Design review of a nanobody against a Brevundimonas thioesterase-like protein

The target was an acyl-CoA thioesterase-like C-terminal domain-containing protein from Brevundimonas sp., with this sequence: MFGRNETDRMGVWMRTADGKPLDEARLAFLLDATFPVYWTMLPAPPAVSATADLRYDFFGPVPEDAAPDGWTYFEFVSRDSHGGWTVEDATAWAQDGRPLAVGRQLRKVLAARAPKS

The site spanned helix, strand and loop residues, many of them nonpolar. All structures and outcomes described here were computed, and none was measured.

The starting binder was a 125-residue nanobody (VHH): QVQLQESGGGTVQPGGSLKLSCSAAPESDFRPLSMGWFRQAPGQEREFVAGIDWKYGITYYADSVKGRFTISRDNAMNAVYLQMNSVKAEDTAVYYCAAIDAGGVVAGRNGFNYWGQGTQVTVSS

Predicted starting complex, target first:
């Protein structure tokens, strides 16, 4: 049985705990968050994966009004290949819809270790 | 091995409120990196609802619940809560607690490695 050959997509609102307005440091921090939301978009969690490449591109300074209460919208789009490679694209958006940054992570999804027989 | 246990599920009227709780069993050496809530309605795929990062307190919400649900944590109890306000019929689902703990991350695996059994939330008149 193959997994999905469709693009998986997820949108989430994210905010630092202090609730302060978004700035460049907070945007970088949210992009680097340890909660890999894209895992929720797969038919099943991968057993093991490894990051082969990771890049973020920022569209310049964060406007003062981008997220006054800190809430920033992120869209993750995950594409899976039949060879176990997964690309996750992230886009961060200001509350008014202006793009703030994009990111891409390339991962190799490794098969679970052979079942104990 | 960590076993997560959800509580607080039940029946609630549209527009009402309900609070879900999740924690590990007592005596677990559970040190979460992230915890969150997922839900699954009959005939649908499991979907993300809300999450919280333990180290930095970053909160995450699906668009469908943003502004209505609030995730929070208790660091001393290693517990996570989901306050559900202004509930709608489409919120009816089995709600699952999930966690990533330091043991799983140290082993080089990503994604949620502990799940609860689920608690039913039913929104009905």
């Amino acid at each position: 049985m193959f997994g999905r050959n469709e693009t998986d997509r997820m949108g989430v609102w994210m905010r630092t705990a202090d609730g302060k307005p978004l700035d460049e440091a907070r945007l970088a921090f949210l992009l680097d968050a340890t909660f890999p939301v894209y895992w929720t978009m797969l038919p099943a969690p991968p057993a093991v994966s490894a990051t082969a490449d990771l890049r973020y591109d920022f569209f310049g300074p964060v406007p003062e009004d981008a997220a006054p209460d800190g809430w920033t919208y992120f869209e993750f789009v995950s594409r899976d290949s039949h060879g176990g490679w997964t690309v996750e694209d992230a886009t961060a958006w200001a509350q008014d819809g202006r793009p703030l940054a994009v990111g891409r992570q390339l991962r190799k999804v490794l098969a679970a270790r052979a079942p104990k027989s | 091995q960590v076993q997560l246990q959800e509580s607080g599920g039940g029946t609630v009227q549209p527009g009402g409120s309900l609070k879900l709780s999740c924690s590990a069993a007592p005596e677990s050496d559970f040190r979460p990196l992230s915890m969150g809530w997922f839900r699954q309605a009959p005939g649908q795929e499991r979907e993300f609802v809300a999450g919280i990062d333990w180290k930095y307190g970053i909160t995450y919400y699906a668009d469908s619940v943003k502004g209505r649900f609030t995730i929070s944590r208790d660091n001393a109890m290693n517990a996570v809560y989901l306050q559900m306000n202004s509930v709608k019929a489409e919120d009816t689902a089995v709600y699952y607690c999930a966690a990533i703990d330091a043991g799983g991350v140290v082993a080089g695996r990503n994604g949620f490695n502990y799940w609860g059994q689920g608690t039913q939330v039913t929104v009905s008149s």

Residues are numbered sequentially along each chain, not by an antibody scheme. Each mutant was made from the best design so far and compared with it.

The Y56Q variant, in CDR2, showed a loss of predicted affinity and was dropped. An aromatic ring gave way to a flexible amide, but neither this mutant nor the starting design could be placed reliably on the target, so contacts offered no explanation.

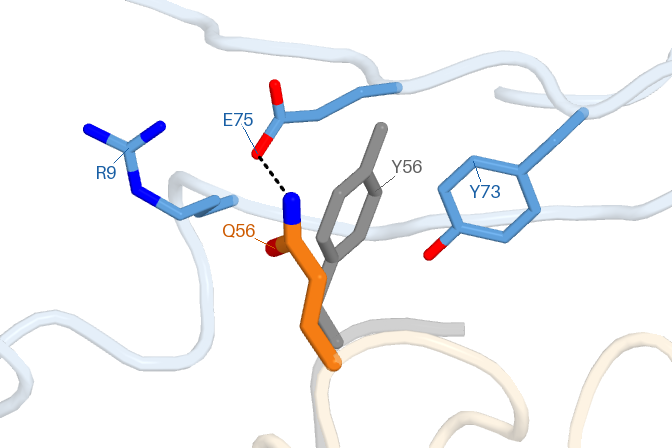
Y56Q is shown near target R9, Y73 and E75, with the old binder laid onto the new pose, the old side chain gray, the new one orange and target residues blue. Each close-up shows one of several predicted models, with close polar atoms joined by dashes; the description keeps to bonds found in a majority of the models.

With Y60S+N110F, the modelled complex seemed more loosely bound, and the starting design stayed. The pair removed a ring from CDR2 and added one to CDR3. The pose remained uncertain, and the two effects could not be separated.

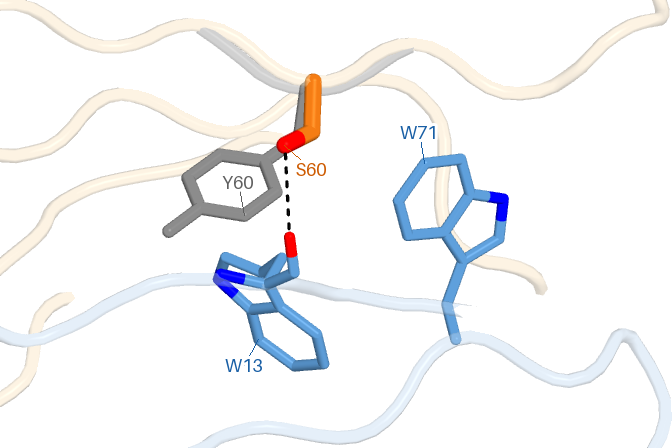
Y60S is shown near target W13 and W71, with the old binder laid onto the new pose.

The predicted interaction of the N113D variant gained strength over the best design so far, and the replacement was kept. The binder now had a credible pose, in which D113 of CDR3 just grazed target P45. The added negative charge may have suited its surroundings, but so faint a contact did not explain the gain.

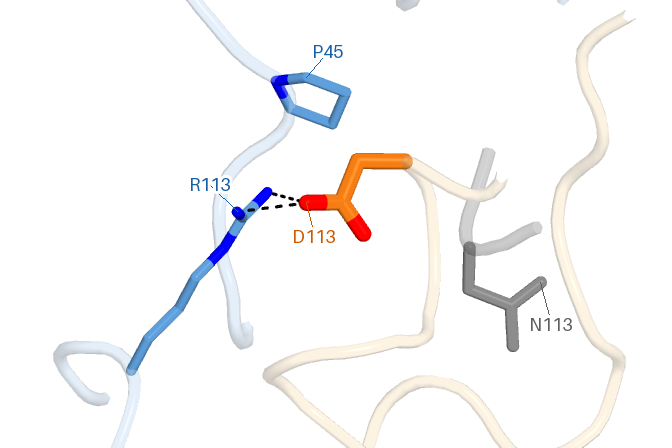
N113D is shown with target P45 and R113.

The binder with M35L was predicted to underperform the best design so far. M35, in CDR1, had made no lasting contact with the target, yet the pose became uncertain with leucine. The effect was perhaps indirect, through the nanobody's own packing.

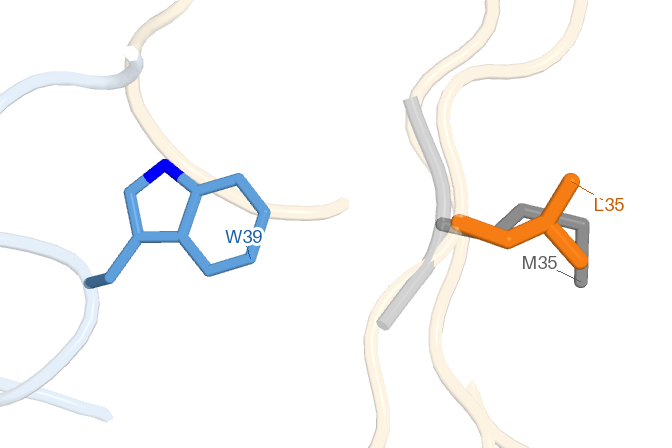
M35L is shown with target W39.

After Y56N, affinity for the target was expected to decrease. Binder Y56 had rested against target F29, whereas the mutant had no dependable pose. Both amides tried here fared worse than tyrosine, suggesting that the broad ring surface mattered.

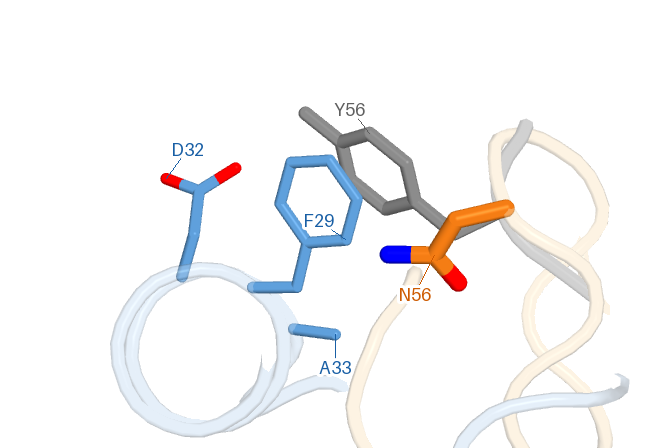
Y56N is laid onto the earlier pose, beside target F29, D32 and A33.

The Y60N+G108Y variant showed a large loss of predicted affinity. Binder Y60 had lain against target M14 and P36 and hydrogen-bonded to the backbone of target A33, while G108 of CDR3 had brushed target A47. The mutant could not be placed with confidence. Either the lost ring or the new bulk in place of glycine could have been responsible.

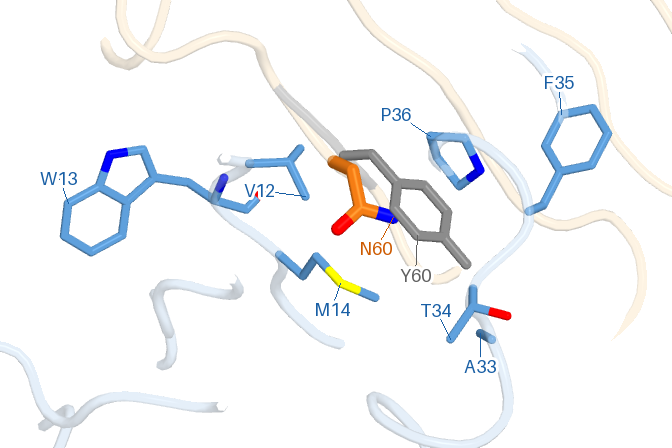
Y60N is laid onto the earlier pose, among target residues including M14, A33 and P36.

With Y60R, the modelled complex seemed far more loosely bound. This single replacement removed the same tyrosine and was enough to leave the pose unresolved. A flexible, charged side chain was probably a poor partner for the nonpolar surface of target M14 and P36.

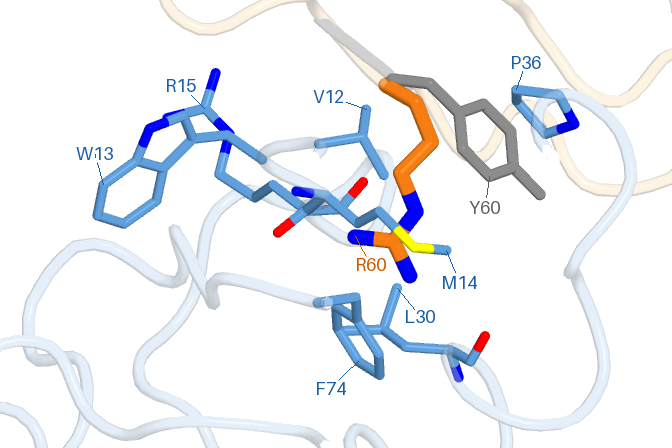
Y60R is laid onto the earlier pose, among target residues including V12, M14 and P36.

The predicted interaction of the D53Y variant gained a great deal of strength, and the replacement was carried forward with N113D. Aspartate at this CDR2 position had made no stable contact, whereas tyrosine settled against A33, P36 and V37 on the target's helical surface. Such small nonpolar side chains can be covered by a ring without the cost of burying a charge.

The pose also shifted. Binder framework residue F38 met target M41 and L42, binder F48 moved from target M10 and V12 to M41, and binder I58 left target F29. The gain probably reflected this rearrangement as well as the ring itself.

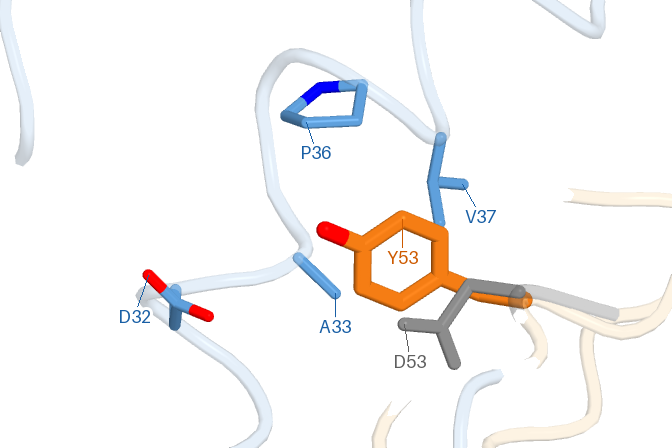
D53Y is shown with target D32, A33, P36 and V37.

The binder with Y60L+R109I was predicted to fall far short of the best design so far. Binder Y60 had by then been nestled among target V12, M14, V37 and M41, with a hydrogen bond to T40, and leucine retained only M14. In CDR3, I109 lost the arginine's glancing contacts with target P45 and V48. The pose moved, taking binder F38 off target M41 and L42, and binder F48 off M41. Position 60 looked the likelier cause, although it was not isolated.

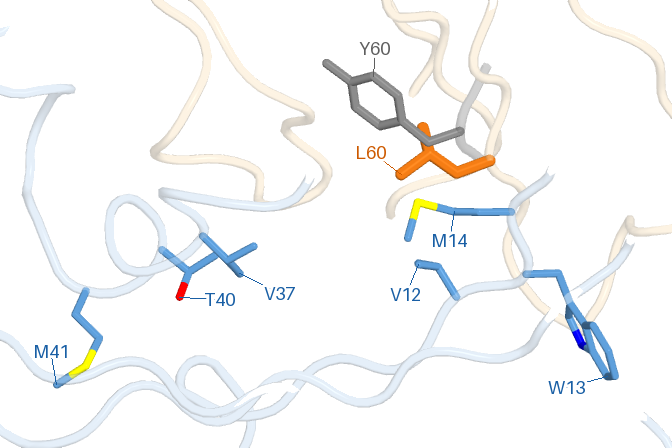
Y60L is shown with target V12, W13, M14, V37, T40 and M41.

After Y60F+I100N, affinity was expected to decrease sharply. Binder F60 still met target M14 and V37 but lost V12, M41 and the hydrogen bond to T40. In CDR3, N100 lost the isoleucine's light contact with target T40. The binder shifted, returning its I58 to target F29 while giving up the same framework contacts with target M41 and L42. Both replacements removed a link to T40, and either could have unsettled the pose.

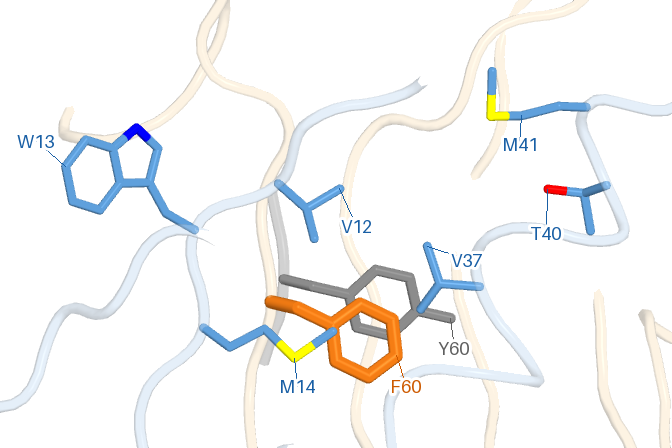
Y60F is shown with target V12, W13, M14, V37, T40 and M41.

The Y53G variant showed a large loss of predicted affinity. Glycine left no side chain to cover target A33, P36 and V37, and the pose became unreliable. This supported the reading of binder Y53 as an anchor, though extra loop flexibility may also have contributed.

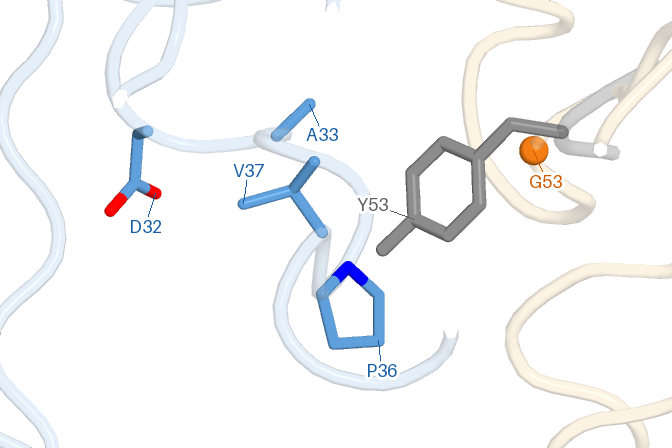
Y53G is shown with target D32, A33, P36 and V37.

With R109G, the modelled complex seemed more tightly bound, and the replacement was kept. Binder R109 had only skimmed target P45 and V48, and glycine only skimmed target W39, while neighbouring binder N110 lost its packing against W39. These contacts did not account for the gain. Shedding a long, charged side chain that did little may have let CDR3 sit more comfortably.

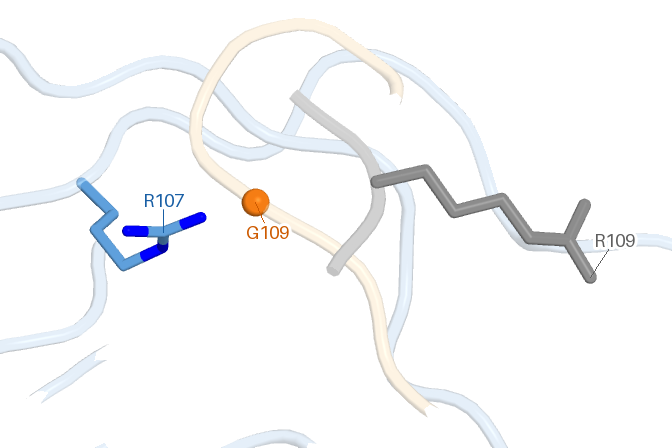
R109G is shown near target R107, with the old binder laid onto the new pose.

The predicted interaction of the T59I+V105S variant gained strength over the best design so far, and both replacements were carried forward. In CDR2, I59 preserved the backbone hydrogen bond to target R15 and added packing against target R15 and W71. Isoleucine branches like threonine but is wholly nonpolar, which plausibly suited the arginine's hydrocarbon stem and the tryptophan ring. Binder G57 also gained a backbone hydrogen bond with target A17, while binder F38 lost target P43. Position 105, in CDR3, made no persistent contact before or after, so the contacts pointed to I59 without establishing its share.

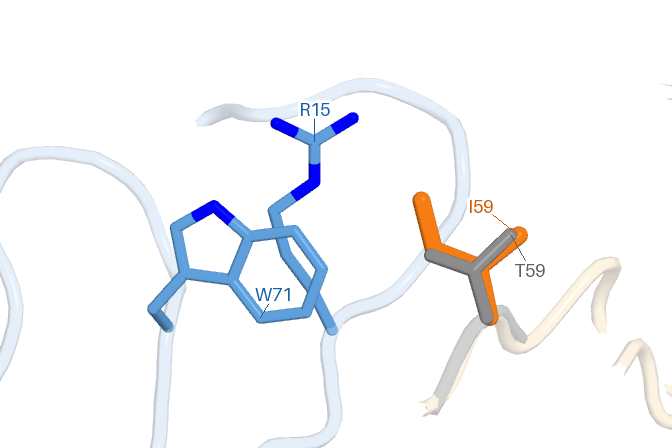
T59I is shown with target R15 and W71.

The binder with Y53T was predicted to underperform by a wide margin. Threonine lost the contacts with target A33, P36 and V37, and the pose changed. Binder F38 came off target M41 and L42, binder F48 traded target M41 for M10 and T40, and binder I58 returned to target F29. Like aspartate and glycine, threonine was apparently too small to fill the tyrosine's place.

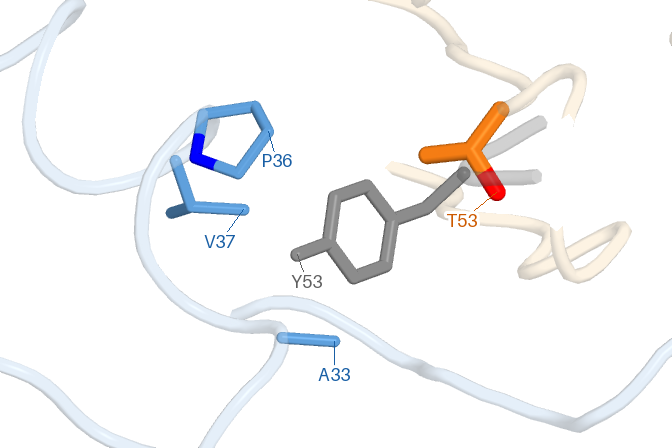
Y53T is shown with target A33, P36 and V37.

After Y53F+I59K, affinity was expected to decrease steeply. Binder F53 kept the ring's contacts with target A33, P36 and V37. Binder K59 kept the backbone bond to target R15 but lost the packing against R15 and W71, and brought a positive charge near that arginine. Lysine was therefore the stronger suspect, but a role for the missing hydroxyl at position 53 could not be excluded.

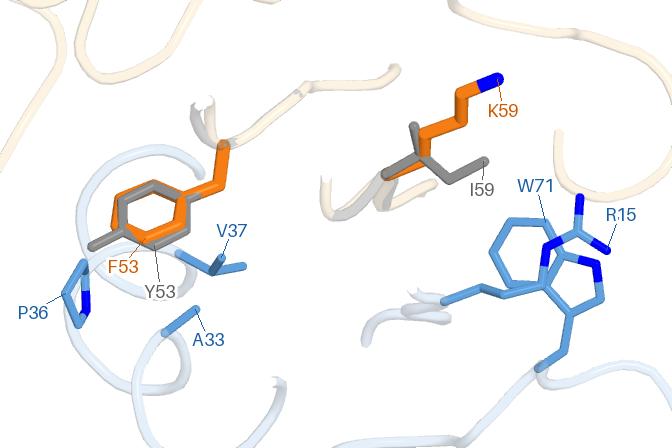
Y53F+I59K is shown with target R15, A33, P36, V37 and W71.

The variant with Y60F alone showed a loss of predicted affinity and was not kept. The ring still met target V12, M14 and V37 and added packing against T40 and M41, but the hydrogen bond to T40 was gone. Binder S34 formed its own hydrogen bond to target T40, binder I100 closed against that residue, and binder F38 exchanged it for target P43. These additions apparently did not make up for the tyrosine hydroxyl. The loss was milder than with Y60F+I100N, hinting that I100N had done harm, though the parent designs differed.

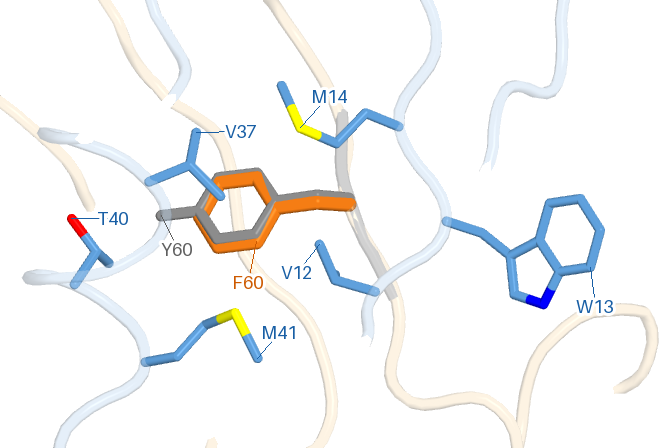
Y60F is shown with target V12, W13, M14, V37, T40 and M41.

The best design overall was D53Y+T59I+V105S+R109G+N113D, which had a confidently modelled interface and was predicted to bind far better than the start: QVQLQESGGGTVQPGGSLKLSCSAAPESDFRPLSMGWFRQAPGQEREFVAGIYWKYGIIYYADSVKGRFTISRDNAMNAVYLQMNSVKAEDTAVYYCAAIDAGGSVAGGNGFDYWGQGTQVTVSS

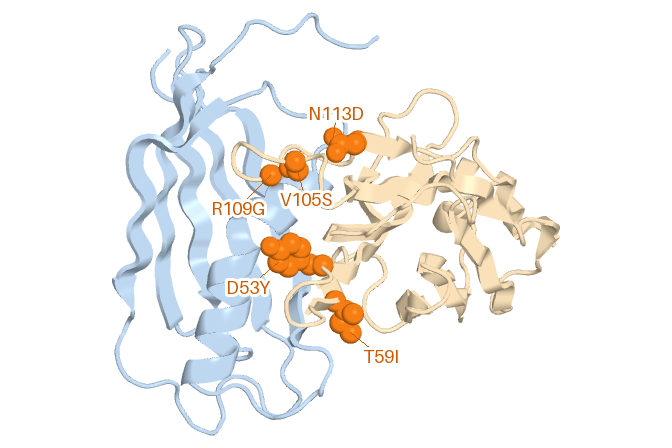
The whole final complex is shown with the target pale blue, the binder pale orange and the side chains that differ from the start as orange spheres.

The predictions favored an interface carried mainly by CDR2. Binder position 53 needed a large, preferably aromatic side chain over target A33, P36 and V37. Position 60 did best with tyrosine, its ring against target V12, M14 and V37 and its hydroxyl bonded to T40. Position 56 preferred tyrosine against target F29 and D32, and position 59 appeared to suit a branched nonpolar residue beside target R15 and W71.

Other modelled contacts were never tested by replacement. Binder G57, I59 and Y61 paired through their backbones with target A17, R15 and W13, and binder K55 formed a salt bridge with target D32. In the binder's framework, F38 and F48 together covered target T40, M41 and L42, while D63 and K66 engaged the patch around target W13 and W71. CDR3 contributed little direct contact beyond F112 against target T40, although glycine at 109 and aspartate at 113 were favored.

The predictions argued against small residues at binder position 53, amides at 56, leucine at 35, loss of the ring or hydroxyl at 60 and, less certainly, a positive charge at 59.